# Nanobody variants against the endonuclease Cas6f/Csy4

The target is the CRISPR-associated endonuclease Cas6f/Csy4 of *Pectobacterium atrosepticum*.

Target sequence: MDHYIDIRVQPDPEFTASQLLNALFAKLHRVLGQLANGKIGISFPEVGKTLGECLRLHGTEDALSTLEKTSWLKGLRDYTQVSECKVVPNGVKFRTVRRVQLKSSAERLRRRSVSKGWLTAAEAAARIPDAVEKRSALPFVQIKSLSNGQMFFVFVEHGPLQNAPTAGRFSSYGLSTEATVPWF

Starting nanobody, numbered sequentially along the chain: QVQLVESGGALVQPGGSLRLSCAASGFSVSDYGMSWYRQAPGKEREWVAAINAEKDVLSYEDSVKGRFTISRDDARNTVYLQMNSLKPEDTAVYYCARRVKIRGRPIRYWGQGTQVTVSS

Predicted structure:
């Protein structure tokens, strides 16, 4: 993970930053699924209440070049500004960037009640409605499922900073629970 | 030569429907972000709806959400605006626009416009 590319969405009256970032993330997920090499991680260097306007790609120069050759950004080039492939600065820290799967607290409570034998599945559905669900405070993107076409949220958590990198593979989202990316 | 020609504007009663067309020549609509804007008399041109080149990002101004639908026919090189539940406030000249980024800045190229009038 010694190189990076920044992709900045350029919102205007027609499209918000979140709409463009959703589309950018969806295109990335599709192409990373096609490449299936696990060599490209991502981060959101401007993360706060939202993921911000910048998606940072991390990898070797060769891995990032392979991605670029796919022309995966077609259709969004007019709404993004893409940096050159750059070398990661010296003295940076590292962190994971991971997807957090949020099961509703209602769904979790229904499953536990059935597994413990307290309620049948029908009773759990009737007594524990989805109205008790809480949304995560984590920032997210919303994309369409590649398998069934339904919209869903991808909640993103930037993990704690660490001094040394942890190697590993990245998912087709460019995310990992174990592998780190440079943070800067 | 790049050209955008809007058509389909008409006089309609409130609650009516219209379908606007934007025929493009000199470029492929599938390569660019395309949009509809409108300008009421004495007002600034305002954005209405947009579709990106891959058709995976669609956006609408709040007052038209649920009533207007932007779409695109790549084979006919044409962009559409389906307008339902029309209101007098929708009265305007409607313009098709092609979005092009030049030196990092978005520039829009316009058609001639088509008049939509919603009146009893």

All structures and binding effects described here are predicted by computation, and none has been measured.

## 1. N52G + K101F

One would expect this candidate to bind about as tightly as the starting nanobody, which remains the working design. In CDR2, glycine gives up a hydrogen bond to the backbone of target G75. In CDR3, phenylalanine trades lysine's hydrogen bonds to target Q10, R77 and T80 for packing against Q10 and Y79 and a backbone bond to D78. Gains and losses may cancel.

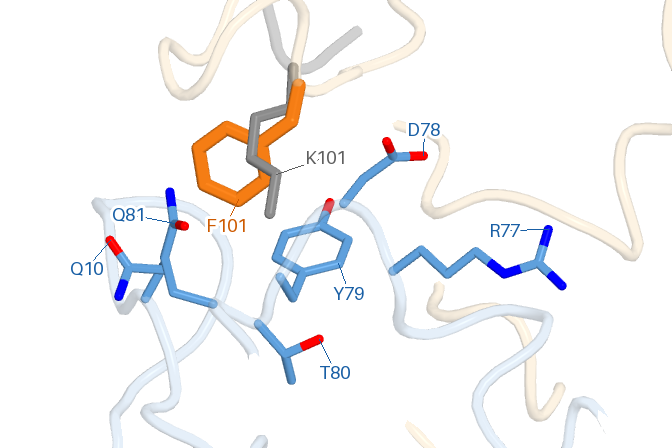
K101F, with the old side chain gray, the new one orange, and target residues including Q10, D78 and Y79 blue. Dashes in these pictures mark polar contacts in a single prediction; the text counts only contacts that most of the models share.

## 2. V57H + S59Q

The predicted grip of V57H + S59Q is far looser, and the pair is dropped. In the working design, V57 and S59 rest against target F15, while S59 hydrogen-bonds to target Q19 and the E14 backbone. The candidate cannot be placed reliably on the target, so crowding by the larger side chains is only an inference.

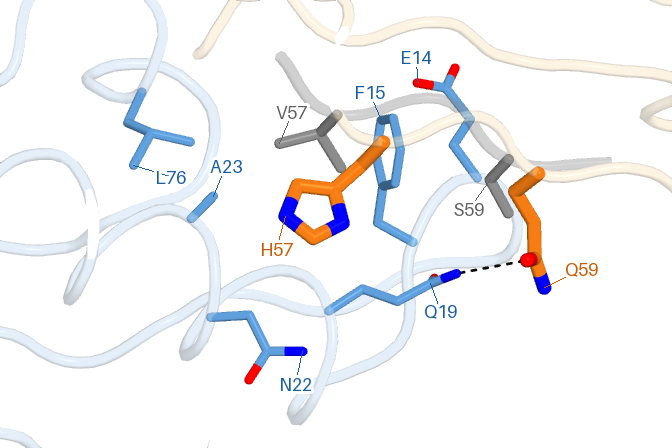
V57H + S59Q near target E14, F15 and Q19.

## 3. A53L + K101Q

A53L + K101Q likely loosens binding, though the prediction is uncertain, and neither mutation is kept. Leucine extends alanine's contact with target G75 to K74. Glutamine still meets target D78 and T80 but loses the hydrogen bonds to Q10 and R77. Either mutation could be responsible.

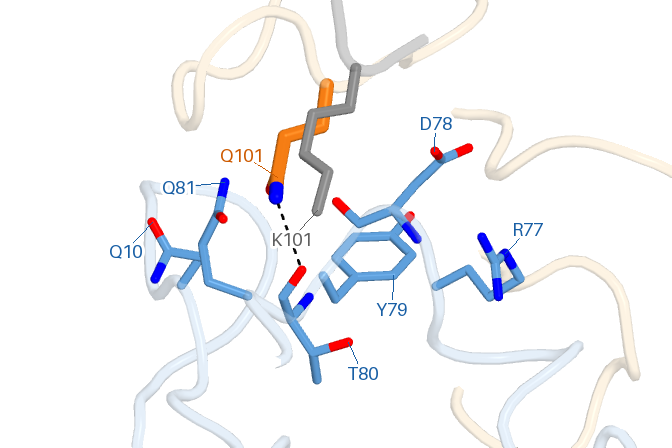
K101Q near target Q10, R77, D78 and T80.

## 4. N52D + K55I

N52D + K55I is a predicted improvement and becomes the working design. Binder residue 52 exchanges its bond to the target G75 backbone for contact with F15 and Y79, including a hydrogen bond to the tyrosine. Where K55 has no steady partner, I55 lies against target L76 and Y79, whose nonpolar surfaces plausibly suit it. Binder D56 also gains a salt bridge to target K144, and the binder's L58 backbone bonds to target Q19.

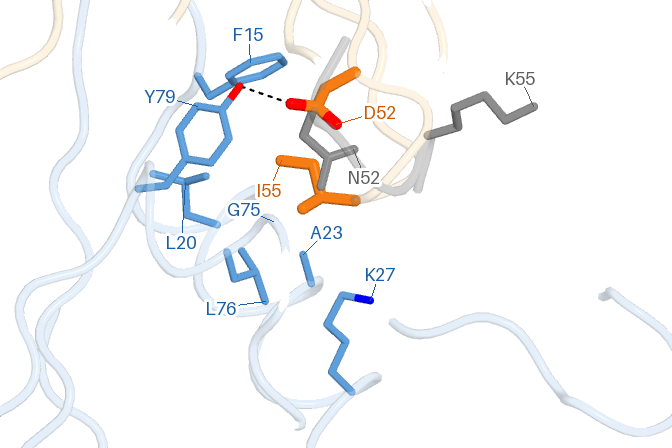
N52D + K55I near target F15, G75, L76 and Y79.

## 5. D52F + R99Q

One would expect D52F + R99Q to bind far more weakly, so the working design stands. No dependable model of the complex emerges. Phenylalanine cannot reproduce aspartate's hydrogen bond to target Y79, and neutral glutamine cannot replace arginine's salt bridge to target D12. Either loss, or the ring's bulk, may contribute.

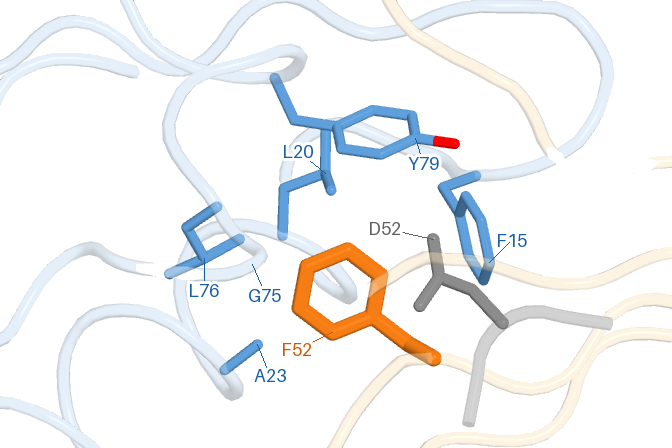
D52F near target F15, L76 and Y79.

## 6. E54D + K101Q

With E54D + K101Q, the computed grip is essentially unchanged, and the pair is not adopted. The shorter acid preserves the salt bridge to target K27, while glutamine keeps contact with target D78 and T80 but releases Q10. Binder D52 loses target Y79 and binder I55 loses target L76, perhaps offset by a new salt bridge from binder D31 to target K74.

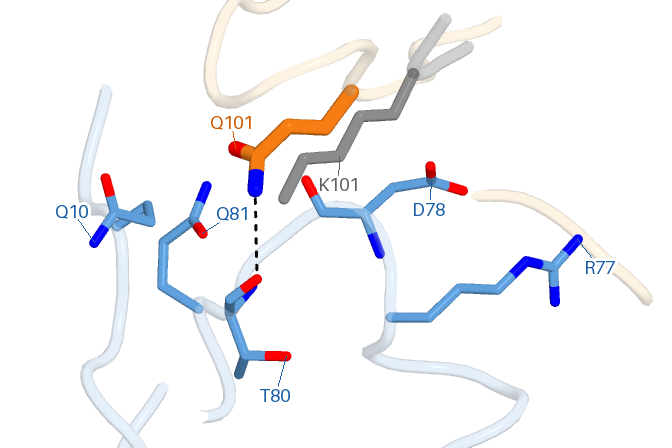
K101Q beside target Q10, D78 and T80.

## 7. I55D + K101N

I55D + K101N is predicted to make a looser binder and is set aside. D55 finds no steady partner in place of target L76 and Y79, and binder D52 parts from target F15 and Y79. N101 makes the same contacts as Q101 in the previous candidate, so the likelier cause is the exchange of a hydrophobic side chain for a charged one at position 55.

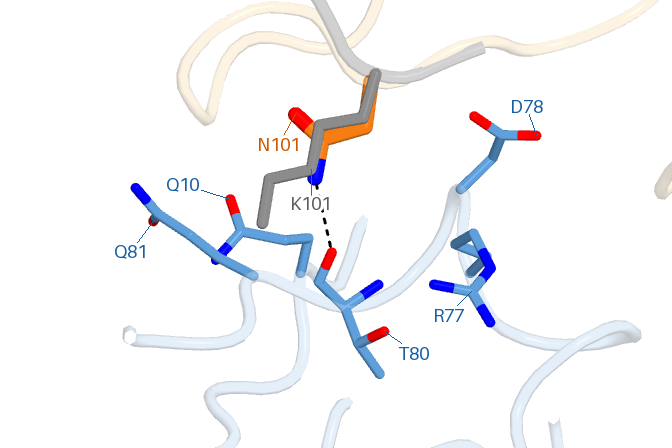
K101N near target Q10, D78 and T80, with the old binder superimposed on the new pose.

## 8. E54R + R108Y

E54R + R108Y registers as a large computed improvement and becomes the working design. R54 forms a salt bridge to target D78 in place of glutamate's bridge to K27, yet still holds that lysine through its backbone. Y108 replaces salt bridges to target D12 and E14 with a hydrogen bond to E14.

Meanwhile binder R99 gains a bridge to target E14, and binder K101 one to target D12. The positive charges may now be better distributed over the target's acids, although neither mutation can be credited alone.

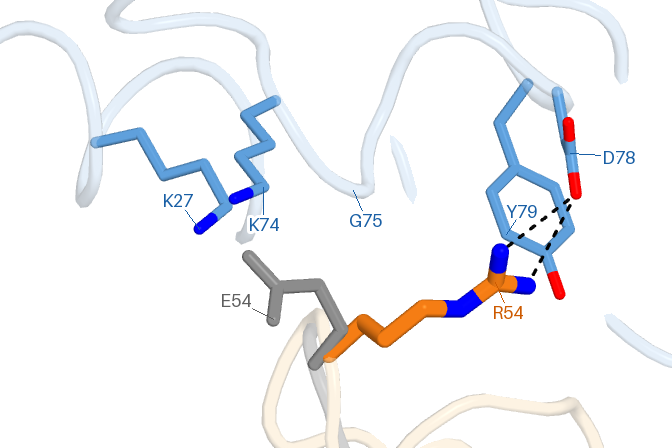
E54R near target K27, G75 and D78.

## 9. S35E + R99N

One would expect far weaker binding from S35E + R99N, which is discarded. In the working design, S35 hydrogen-bonds to target E14, and R99 pairs with target D12 and E14. The candidate's placement is unresolved, but adding an acid while removing a positive charge plausibly repels this acidic loop.

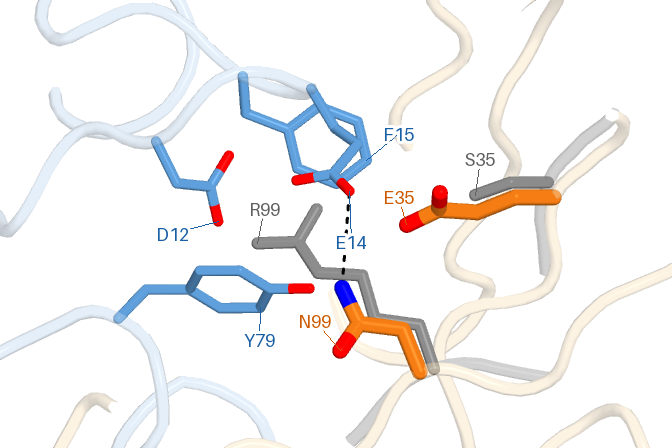
S35E + R99N near target D12, E14 and F15.

## 10. G33A + P106W

The modelled grip of G33A + P106W is tighter, and both mutations join the working design. Neither original residue has a steady target contact. Tryptophan now lies against target D78 and Y79, while alanine only grazes Y79. The broad indole ring seems the likelier contributor, though it is not tested alone. The gain comes despite binder K101 losing its bridge to target D12.

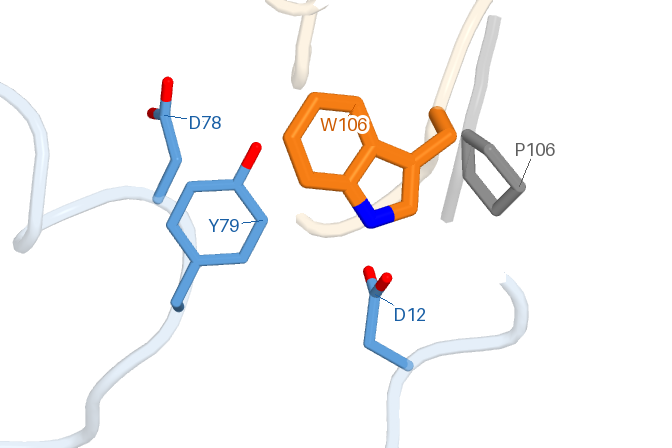
P106W near target D12, D78 and Y79.

## 11. D52N + R54A

D52N + R54A is predicted to loosen binding and is not retained. Asparagine preserves aspartate's contacts with target F15 and Y79. Alanine keeps the backbone bond to target K27 but forfeits G75 and the D78 salt bridge. The visible losses lie mainly at position 54, but removing the charge at 52 could also matter.

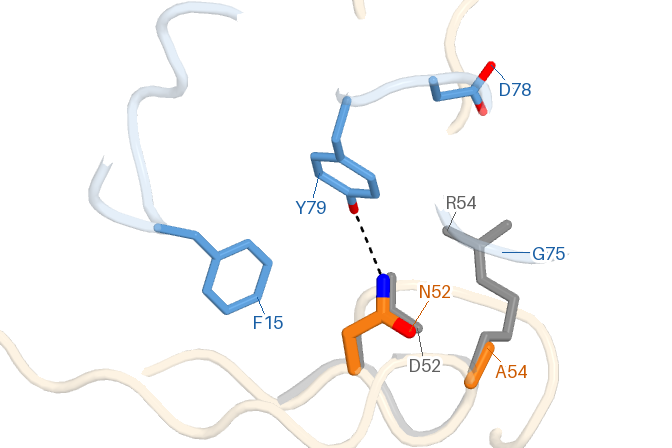
D52N + R54A near target F15, G75, D78 and Y79.

## 12. S35N + K101Q

S35N + K101Q brings no appreciable predicted change, and the working design stays. N35 maintains the hydrogen bond to target E14, and Q101 the bond to the target D78 backbone. Neutral hydrogen-bond donors appear adequate at both positions.

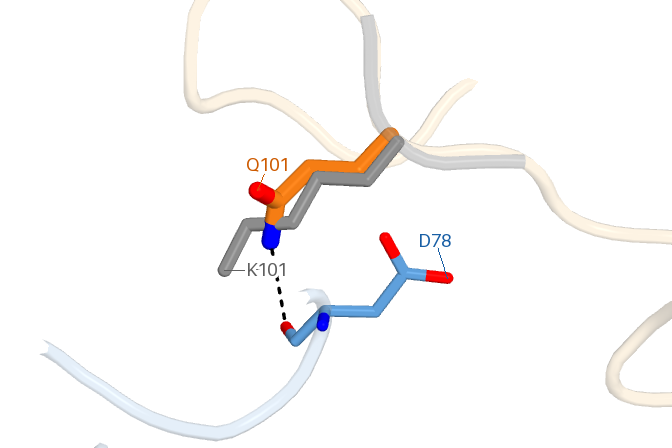
K101Q beside target D78.

## 13. R54A + L58I

One would expect R54A + L58I to bind about as tightly as the working design, which is retained. Residue 58 bonds to target Q19 through its backbone, and isoleucine preserves this. Alanine again loses target G75 and D78, now without evident cost. That points toward D52N as the liability in candidate 11, for reasons its contacts do not reveal, unless L58I or a new contact between binder I55 and target A23 compensates here.

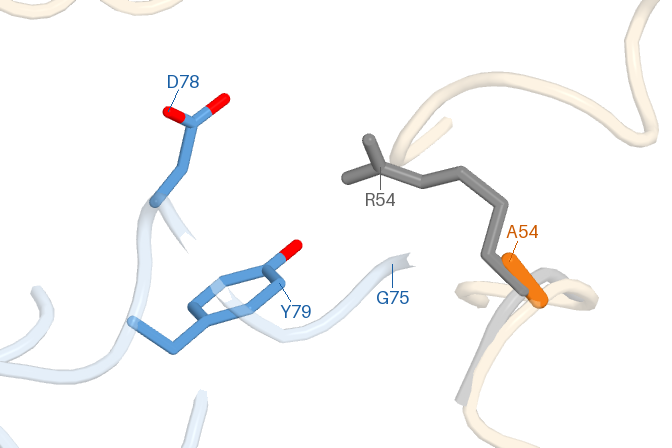
R54A near target G75, D78 and Y79.

## 14. D56E + R105K

D56E + R105K leaves predicted binding neither tighter nor looser and is not carried forward. The longer acid switches its salt bridge from target K144 to R30, apparently an even exchange. Binder residue 105 has no steady target contact in either form.

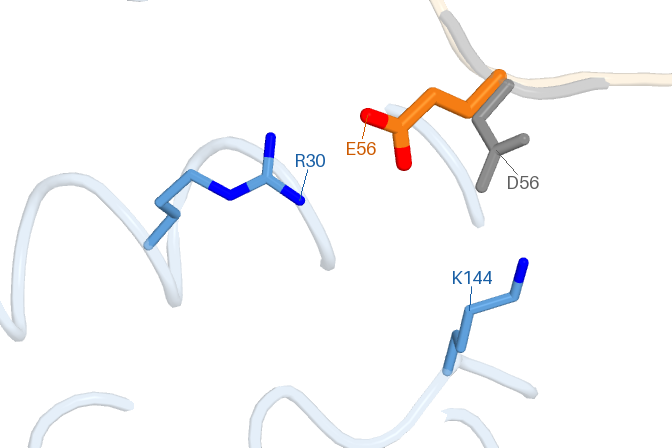
D56E with target R30 and K144.

## The resulting design

Candidate 10 ranks best overall and is predicted to bind far more tightly than the start. It carries G33A + N52D + E54R + K55I + P106W + R108Y, and its interface is modelled with confidence.

Final sequence: QVQLVESGGALVQPGGSLRLSCAASGFSVSDYAMSWYRQAPGKEREWVAAIDARIDVLSYEDSVKGRFTISRDDARNTVYLQMNSLKPEDTAVYYCARRVKIRGRWIYYWGQGTQVTVSS

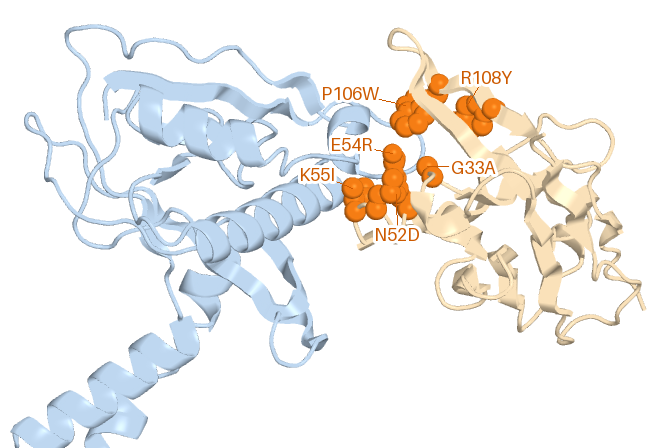
The final complex, with the target pale blue, the binder pale orange, and side chains that differ from the start as orange spheres.

## What the target wants from a binder

Around target D12 and E14, the predictions favor arginine at binder position 99, supported by neutral hydrogen-bond donors at 35, 37 and 108. Around target F15, L76 and Y79, they favor a binder with aspartate at 52, a hydrophobic residue at 55 and a large aromatic at 106. Binder R54 reaches target D78, but its side chain appears dispensable in at least one setting, and position 101 tolerates several residues.

Because the mutations come in pairs, these preferences are inferences. The predictions disfavor enlarging binder V57 and S59 together and placing a charge at 55. They also disfavor pairs that replace D52, remove R99, or set an acid at 35 opposite target E14.